# Substitutions in a minibinder against a Flavobacteriaceae phosphoglycerate mutase

The target is a phosphoglycerate mutase from Flavobacteriaceae, possibly a single domain of the protein.

Target sequence: MKKLVLLLSVLMAIACNSDKTESSAEINSEKMTQYYFIRHAEKDTVNAQDKDPLLTEQGIKRAENWAKVFKEIPFDLIYSSDYKRTKSTAQIIADSQKKKVQLYNSKKLNDTDFQENTKGKTVLVIGHSNTNPKFVNYILGQEKYQELSEENHGSLFIVNVSQDSTKSSQVLHIN

The binder is a helical miniprotein of 73 residues.

Starting design: QPHFSPEFLREAERAVRRFLRRNPQYPNDEATVRKLLAAFKQWLAQNPGITIDDLQDVEHVATIMRAIIAALQ

Predicted starting complex, target first:
Amino acid sequence: MKKLVLLLSVLMAIACNSDKTESSAEINSEKMTQYYFIRHAEKDTVNAQDKDPLLTEQGIKRAENWAKVFKEIPFDLIYSSDYKRTKSTAQIIADSQKKKVQLYNSKKLNDTDFQENTKGKTVLVIGHSNTNPKFVNYILGQEKYQELSEENHGSLFIVNVSQDSTKSSQVLHIN
Amino acid sequence: QPHFSPEFLREAERAVRRFLRRNPQYPNDEATVRKLLAAFKQWLAQNPGITIDDLQDVEHVATIMRAIIAALQ
Repeated sequence: MKKLVLLLSVLMAIACNSDKTESSAEINSEKMTQYYFIRHAEKDTVNAQDKDPLLTEQGIKRAENWAKVFKEIPFDLIYSSDYKRTKSTAQIIADSQKKKVQLYNSKKLNDTDFQENTKGKTVLVIGHSNTNPKFVNYILGQEKYQELSEENHGSLFIVNVSQDSTKSSQVLHIN
Repeated sequence: QPHFSPEFLREAERAVRRFLRRNPQYPNDEATVRKLLAAFKQWLAQNPGITIDDLQDVEHVATIMRAIIAALQ
């Protein structure tokens, strides 16, 4: 919904009611926790012995495209798992927004520290084809999503946690 | 020559089966599981240092499985 009409309505209904109503709605929206989950971009698979490969040139281009996709979504926090491919994907996006990359605990997805640090914030998480759906399911408290296929680098999970802990999610597929 | 513990072998088989579930372009029958597991055991014997935690790294296992499948062609 375009907020220009709402802003004009605020001016017309101006007094305390419009300001109070708009302020309350913005406070509730700003206190909503929003998570965006993407998988790391394409990794180099030439050496099967390499447990922690770098991004390919194609992977770097994909991460740059993610930075463009998120241009109008300022993240408060950007998280990554502790792999070169996830950190590099996250770093490209973080650089575009002048943010730092933090690590989440891969052994305790959605742990208490993560929940406390992210409450009321807009958060990007770069993870893996298997752990991202699992992480989202933990936030939702239900088994909604299955693991992504190995070829899937374009799925974006969006998870909302409202102030009253009501949760919703959706998935977009961006190639 | 290397002896794998029963727990390690169970995790290796789980890794093969998980790979086939995630990659439906490959047949997912017991004959395929046995063929890939035999090749994977051979690969693991030639690549020491793979731990049980490594076998749970779904994305790395997929890289290994694809290399094995390419070599079996």

The target's site consists mostly of polar loops, covering H40 to K51, Y83, H128, S129 and E147 to E151, together with R39 on a strand and R85 and N130 in helices.

Every structure and binding outcome here is computed, and none is measured experimentally. Each mutant makes one substitution in the baseline, meaning the best binder design so far.

## 1. D57->M

Binder D57, in the loop before helix 4, only grazes target K51, Y83 and R85. What is D57->M likely to do to binding?

Prediction: Likely diminish it greatly.

The mutant has no reliable placement, and the baseline stays. Such light contacts hardly explain this, though aspartate may help shape the loop or complement the positive charges nearby.

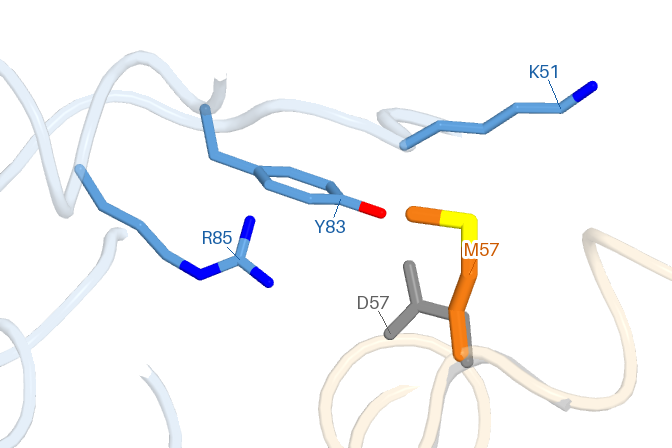
D57->M overlaid on the baseline pose near target K51, Y83 and R85, with the old side chain gray, the new one orange and target residues blue. The close-ups each come from a single predicted structure, whose polar contacts are dashed; the text follows the consensus of the predictions, so the two can differ.

## 2. G49->P

Binder G49 lies in a loop and brushes target K51. Does the G49->P mutant retain less affinity than the baseline?

Prediction: Yes, it retains far less.

No dependable complex emerges. Glycine allows backbone angles that proline's ring forbids, so the loop may be distorted.

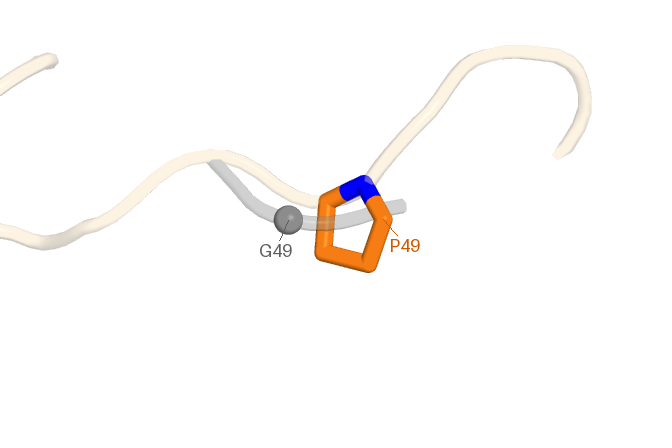
G49->P overlaid on the baseline pose, with no target residue near enough to draw.

## 3. D57->E

This substitution lengthens binder D57, at the fringe of target K51, Y83 and R85, while keeping its charge. Does the mutant lose or gain affinity?

Prediction: It loses a great deal.

Its position on the target is uncertain. Negative charge alone seems insufficient, which suggests that aspartate's short reach matters, perhaps for capping the start of helix 4.

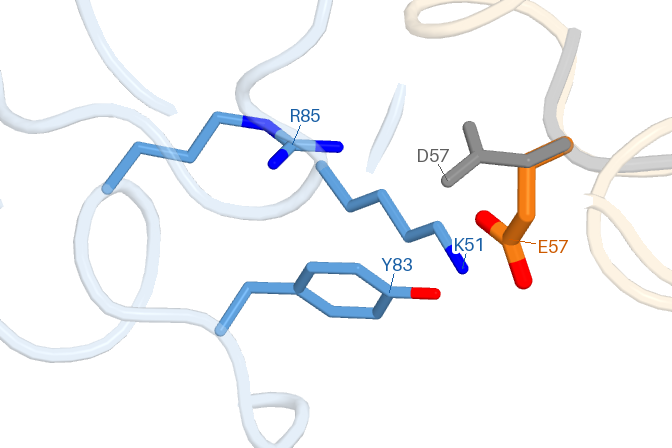
D57->E overlaid on the baseline pose beside target K51, Y83 and R85.

## 4. W43->N

Binder W43, on helix 2, rests against target A48 and Q49. Does W43->N strengthen or weaken the complex?

Prediction: Weakens it severely.

The mutant finds no convincing fit. A small polar amide probably cannot replace the broad ring, either against the target loop or within the binder's own fold.

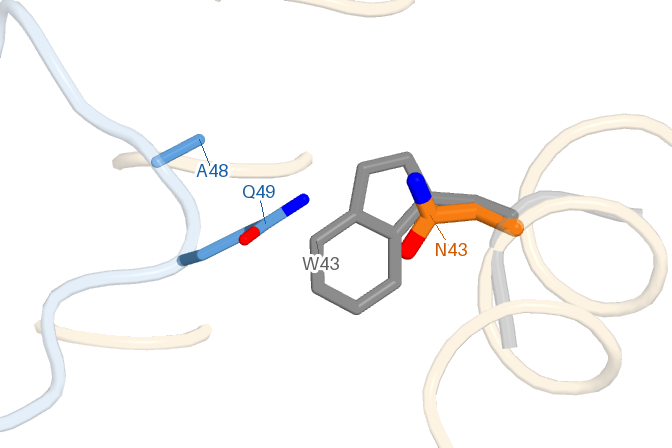
W43->N overlaid on the baseline pose next to target A48 and Q49.

## 5. E59->W

Binder E59, on helix 4, forms salt bridges with target R39 and R85 and hydrogen bonds with H40, H128 and S129. It also packs against both histidines, and its backbone bonds to target K43, though target E150 puts a like charge nearby. Does E59->W compromise binding?

Prediction: Yes, it compromises it badly.

The complex cannot be modelled with confidence. Tryptophan is bulky and uncharged, a likely mismatch for a pocket lined with arginines and hydrogen-bonding groups.

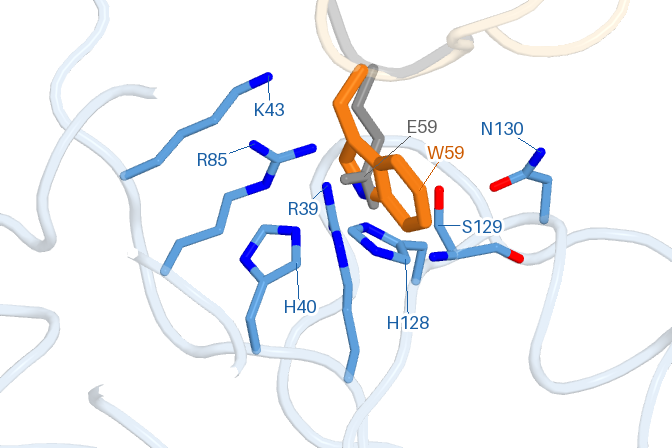
E59->W overlaid on the baseline pose among target R39, H40, K43, R85, H128, S129 and N130.

## 6. E59->M

Methionine is flexible and closer in size to binder E59, the partner of target R39, R85 and the neighboring histidines. What is E59->M likely to do to binding?

Prediction: Likely reduce it sharply.

Again the placement is unreliable. Since a slimmer side chain also fares poorly, the missing carboxylate is a likelier cause than bulk alone.

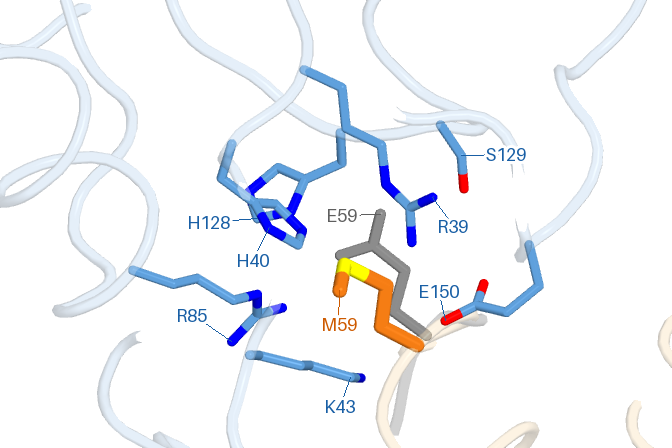
E59->M overlaid on the baseline pose amid target R39, H40, K43, R85, H128, S129 and E150.

## 7. H60->G

Binder H60, on helix 4, hydrogen-bonds to the backbone of target A48 and leans on target K51. Does the H60->G mutant retain less affinity than the baseline?

Prediction: Yes, much less.

No clear binding arrangement appears. Glycine has no side chain to supply either contact, and it may also loosen the helix.

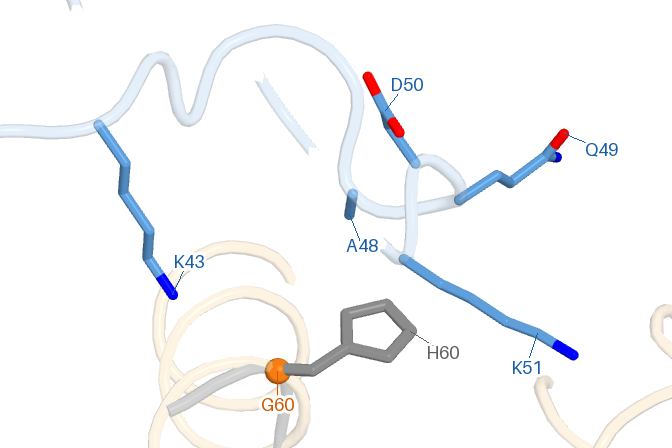
H60->G overlaid on the baseline pose near target K43, A48, Q49, D50 and K51.

## 8. Q25->K

Binder Q25, in the loop after helix 1, makes only glancing contact with target E151. Does the Q25->K mutant lose or gain affinity?

Prediction: It gains affinity.

K25 forms a salt bridge with target E151. The added positive charge probably suits this acidic stretch, which binder R18, R22 and R66 already engage. This mutant becomes the baseline.

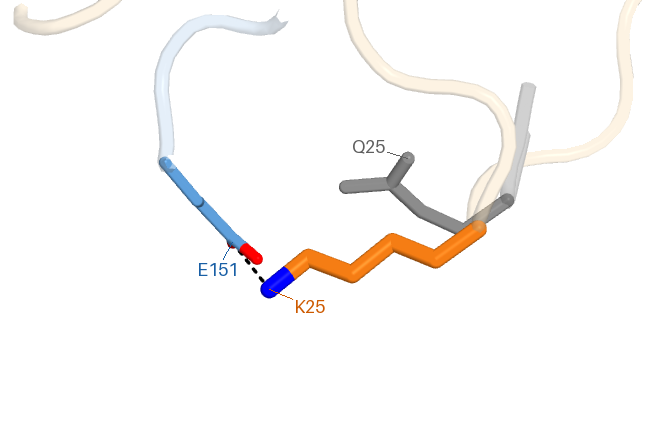
Q25->K beside target E151.

## 9. D57->Y

Here an aromatic ring replaces binder D57, which lightly touches target K51, Y83 and R85. Does D57->Y strengthen or weaken the complex?

Prediction: Weakens it greatly.

The mutant has no trustworthy pose, and the baseline is unchanged. Hydrophobic, acidic and aromatic replacements all fare poorly, consistent with a structural role for aspartate that its target contacts do not reveal.

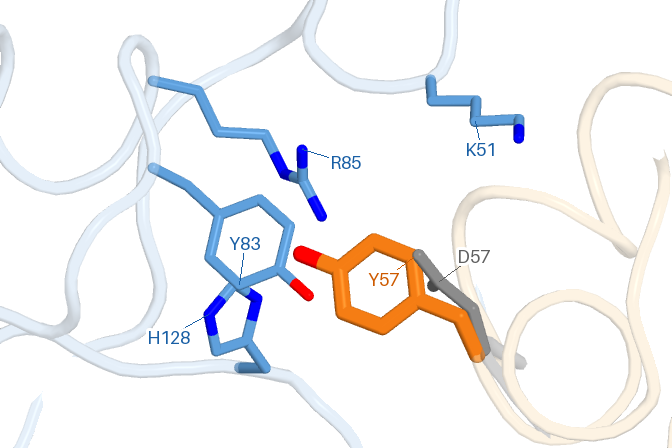
D57->Y overlaid on the baseline pose near target K51, Y83, R85 and H128.

## 10. T63->D

Binder T63, on helix 4, hydrogen-bonds to target K43 and packs against target T45 and A48. Does T63->D compromise binding?

Prediction: No, it improves it.

D63 makes a salt bridge with target K43 and still touches T45. That pairing apparently outweighs the like charge of target E150 nearby and several losses: binder positions 63 and 43 no longer pack on target A48, and the backbone of binder E59 releases target K43. The baseline now carries K25 and D63.

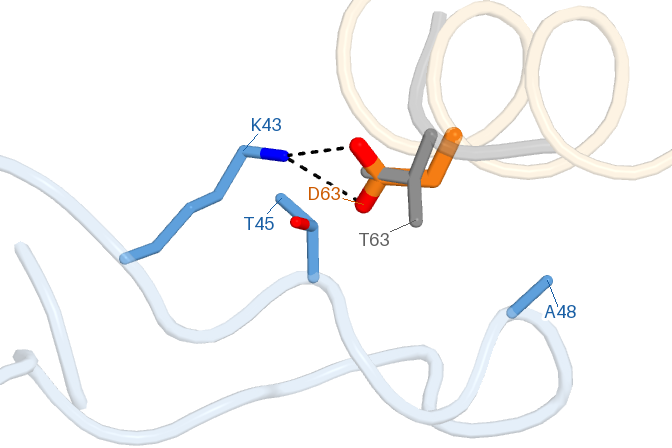
T63->D with target K43, T45 and A48.

## 11. H60->F

Phenylalanine keeps a ring in place of binder H60, which bonds to the target's A48 backbone and lies against its K51. What is H60->F likely to do to binding?

Prediction: Likely diminish it greatly.

The modelled fit is doubtful. Neither phenylalanine nor glycine can make a side-chain hydrogen bond, so histidine's bond to the target backbone may be what both lack.

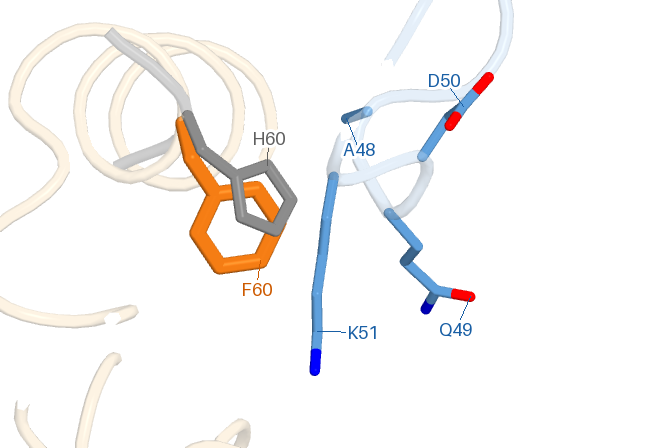
H60->F alongside target A48, Q49, D50 and K51.

## 12. D54->W

Binder D54, on helix 3, packs against target K51 and forms a salt bridge with it. Does the D54->W mutant retain less affinity than the baseline?

Prediction: Yes, it retains far less.

The binder has no secure placement. Tryptophan gives up the charge pairing and may crowd the target lysine.

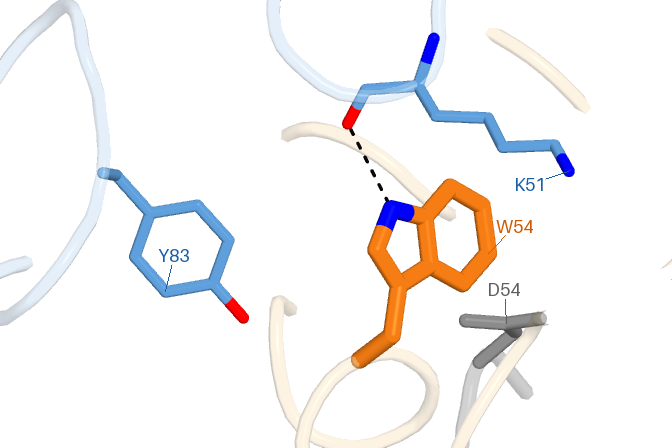
D54->W near target K51 and Y83.

## 13. E59->L

A branched hydrocarbon replaces binder E59, which pairs with target R39 and R85 and hydrogen-bonds to H40, H128 and S129. Does the E59->L mutant lose or gain affinity?

Prediction: It loses heavily.

No credible complex results. Leucine favors helices but, like methionine and tryptophan, presumably leaves the pocket's charged and polar groups without a suitable partner.

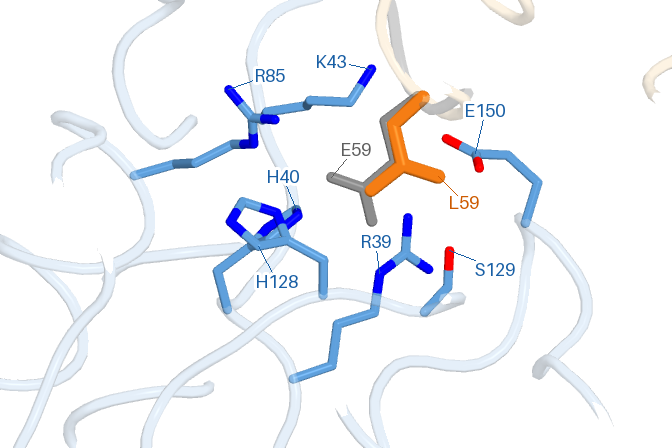
E59->L overlaid on the baseline pose among target R39, H40, K43, R85, H128, S129 and E150.

## 14. V58->P

Binder V58, at the start of helix 4, sits against target N130. Does V58->P strengthen or weaken the complex?

Prediction: Strengthens it greatly.

P58 keeps the contact with target N130. Elsewhere, the backbone of binder E59 regains its bond to target K43, and binder R22 adds a backbone-to-backbone hydrogen bond with target E150, although it also nears the like charge of target R39. Proline often suits a helix's first turn, and its rigidity may hold neighboring E59 in position. P58 joins K25 and D63 in the baseline.

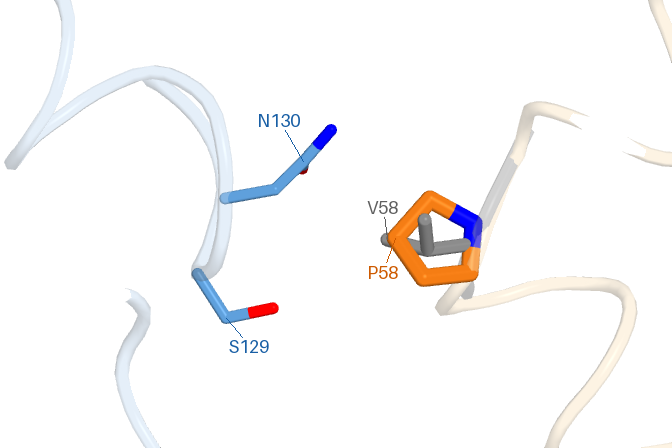
V58->P next to target S129 and N130.

## 15. A62->R

Binder A62, on helix 4, packs against target E150. Does A62->R compromise binding?

Prediction: Yes, it compromises it severely.

The mutant's pose is unresolved. Although arginine complements glutamate in charge, there is probably too little room here, and target K43 may repel it.

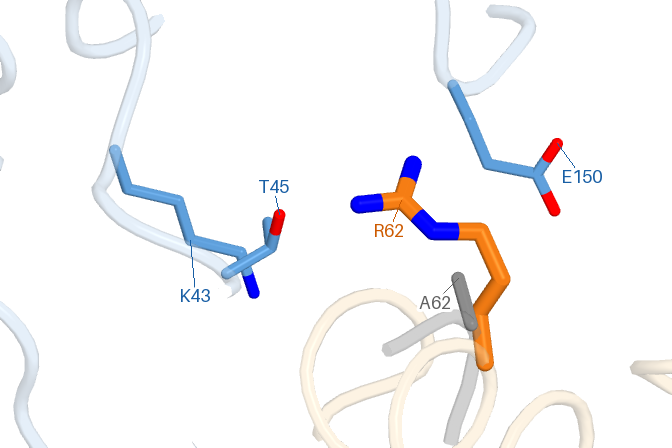
A62->R near target K43, T45 and E150.

## 16. D63->W

Binder D63 forms a salt bridge with target K43, touches T45 and lies near the like-charged E150. What is D63->W likely to do to binding?

Prediction: Likely diminish it drastically.

No well-defined complex forms in the model, so D63 stays. Threonine and aspartate are both small and can bond to target K43, whereas tryptophan probably loses that link and crowds the loop.

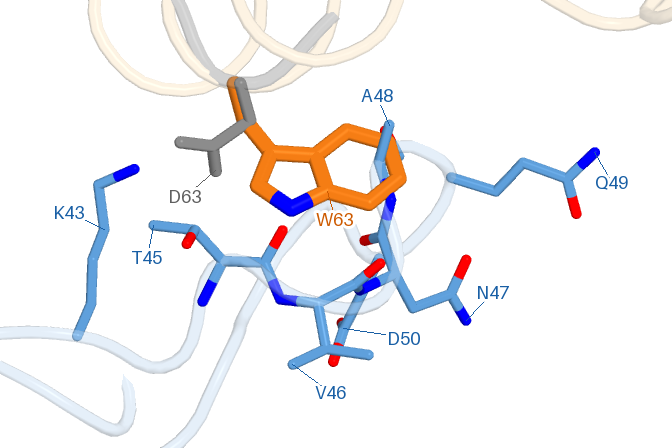
D63->W overlaid on the baseline pose beside target K43, T45, V46, N47, A48, Q49 and D50.

## The best design

Mutant 14, combining Q25->K, T63->D and V58->P, is the best overall. It has a confidently modelled interface and is predicted to bind far better than the starting design.

Final sequence: QPHFSPEFLREAERAVRRFLRRNPKYPNDEATVRKLLAAFKQWLAQNPGITIDDLQDPEHVADIMRAIIAALQ

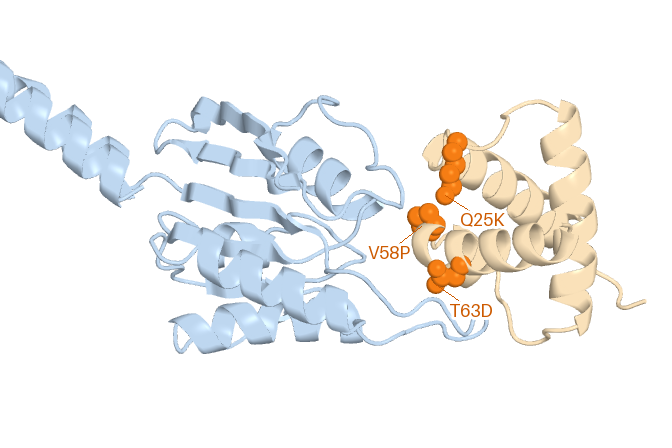
The final complex, with the target pale blue, the binder pale orange and the side chains that differ from the start as orange spheres.

## What this target wants from a binder

The predictions favor an interface centered on binder helix 4. Glutamate at 59 meets target R39, R85, H40, H128 and S129, with proline at 58 beside target N130. Histidine at 60 bonds to the target's A48 backbone, a small alanine at 62 fits against target E150, and aspartate at 63 pairs with target K43.

Around that center, they favor matched charges. Binder K25 joins R18, R22 and R66 in facing target E147, E150 and E151, though those arginines are never varied. Binder D54 pairs with target K51, while binder W43 and the untested N47 cover target Q49. Binder G49 and D57 are best kept despite their sparse contacts, probably for the shape of their loops.

The predictions disfavor hydrophobic replacements at binder positions 54, 57, 59, 60 and 63, and arginine at 62. They also argue against shrinking W43 or H60, putting proline at 49, or lengthening D57 even to glutamate.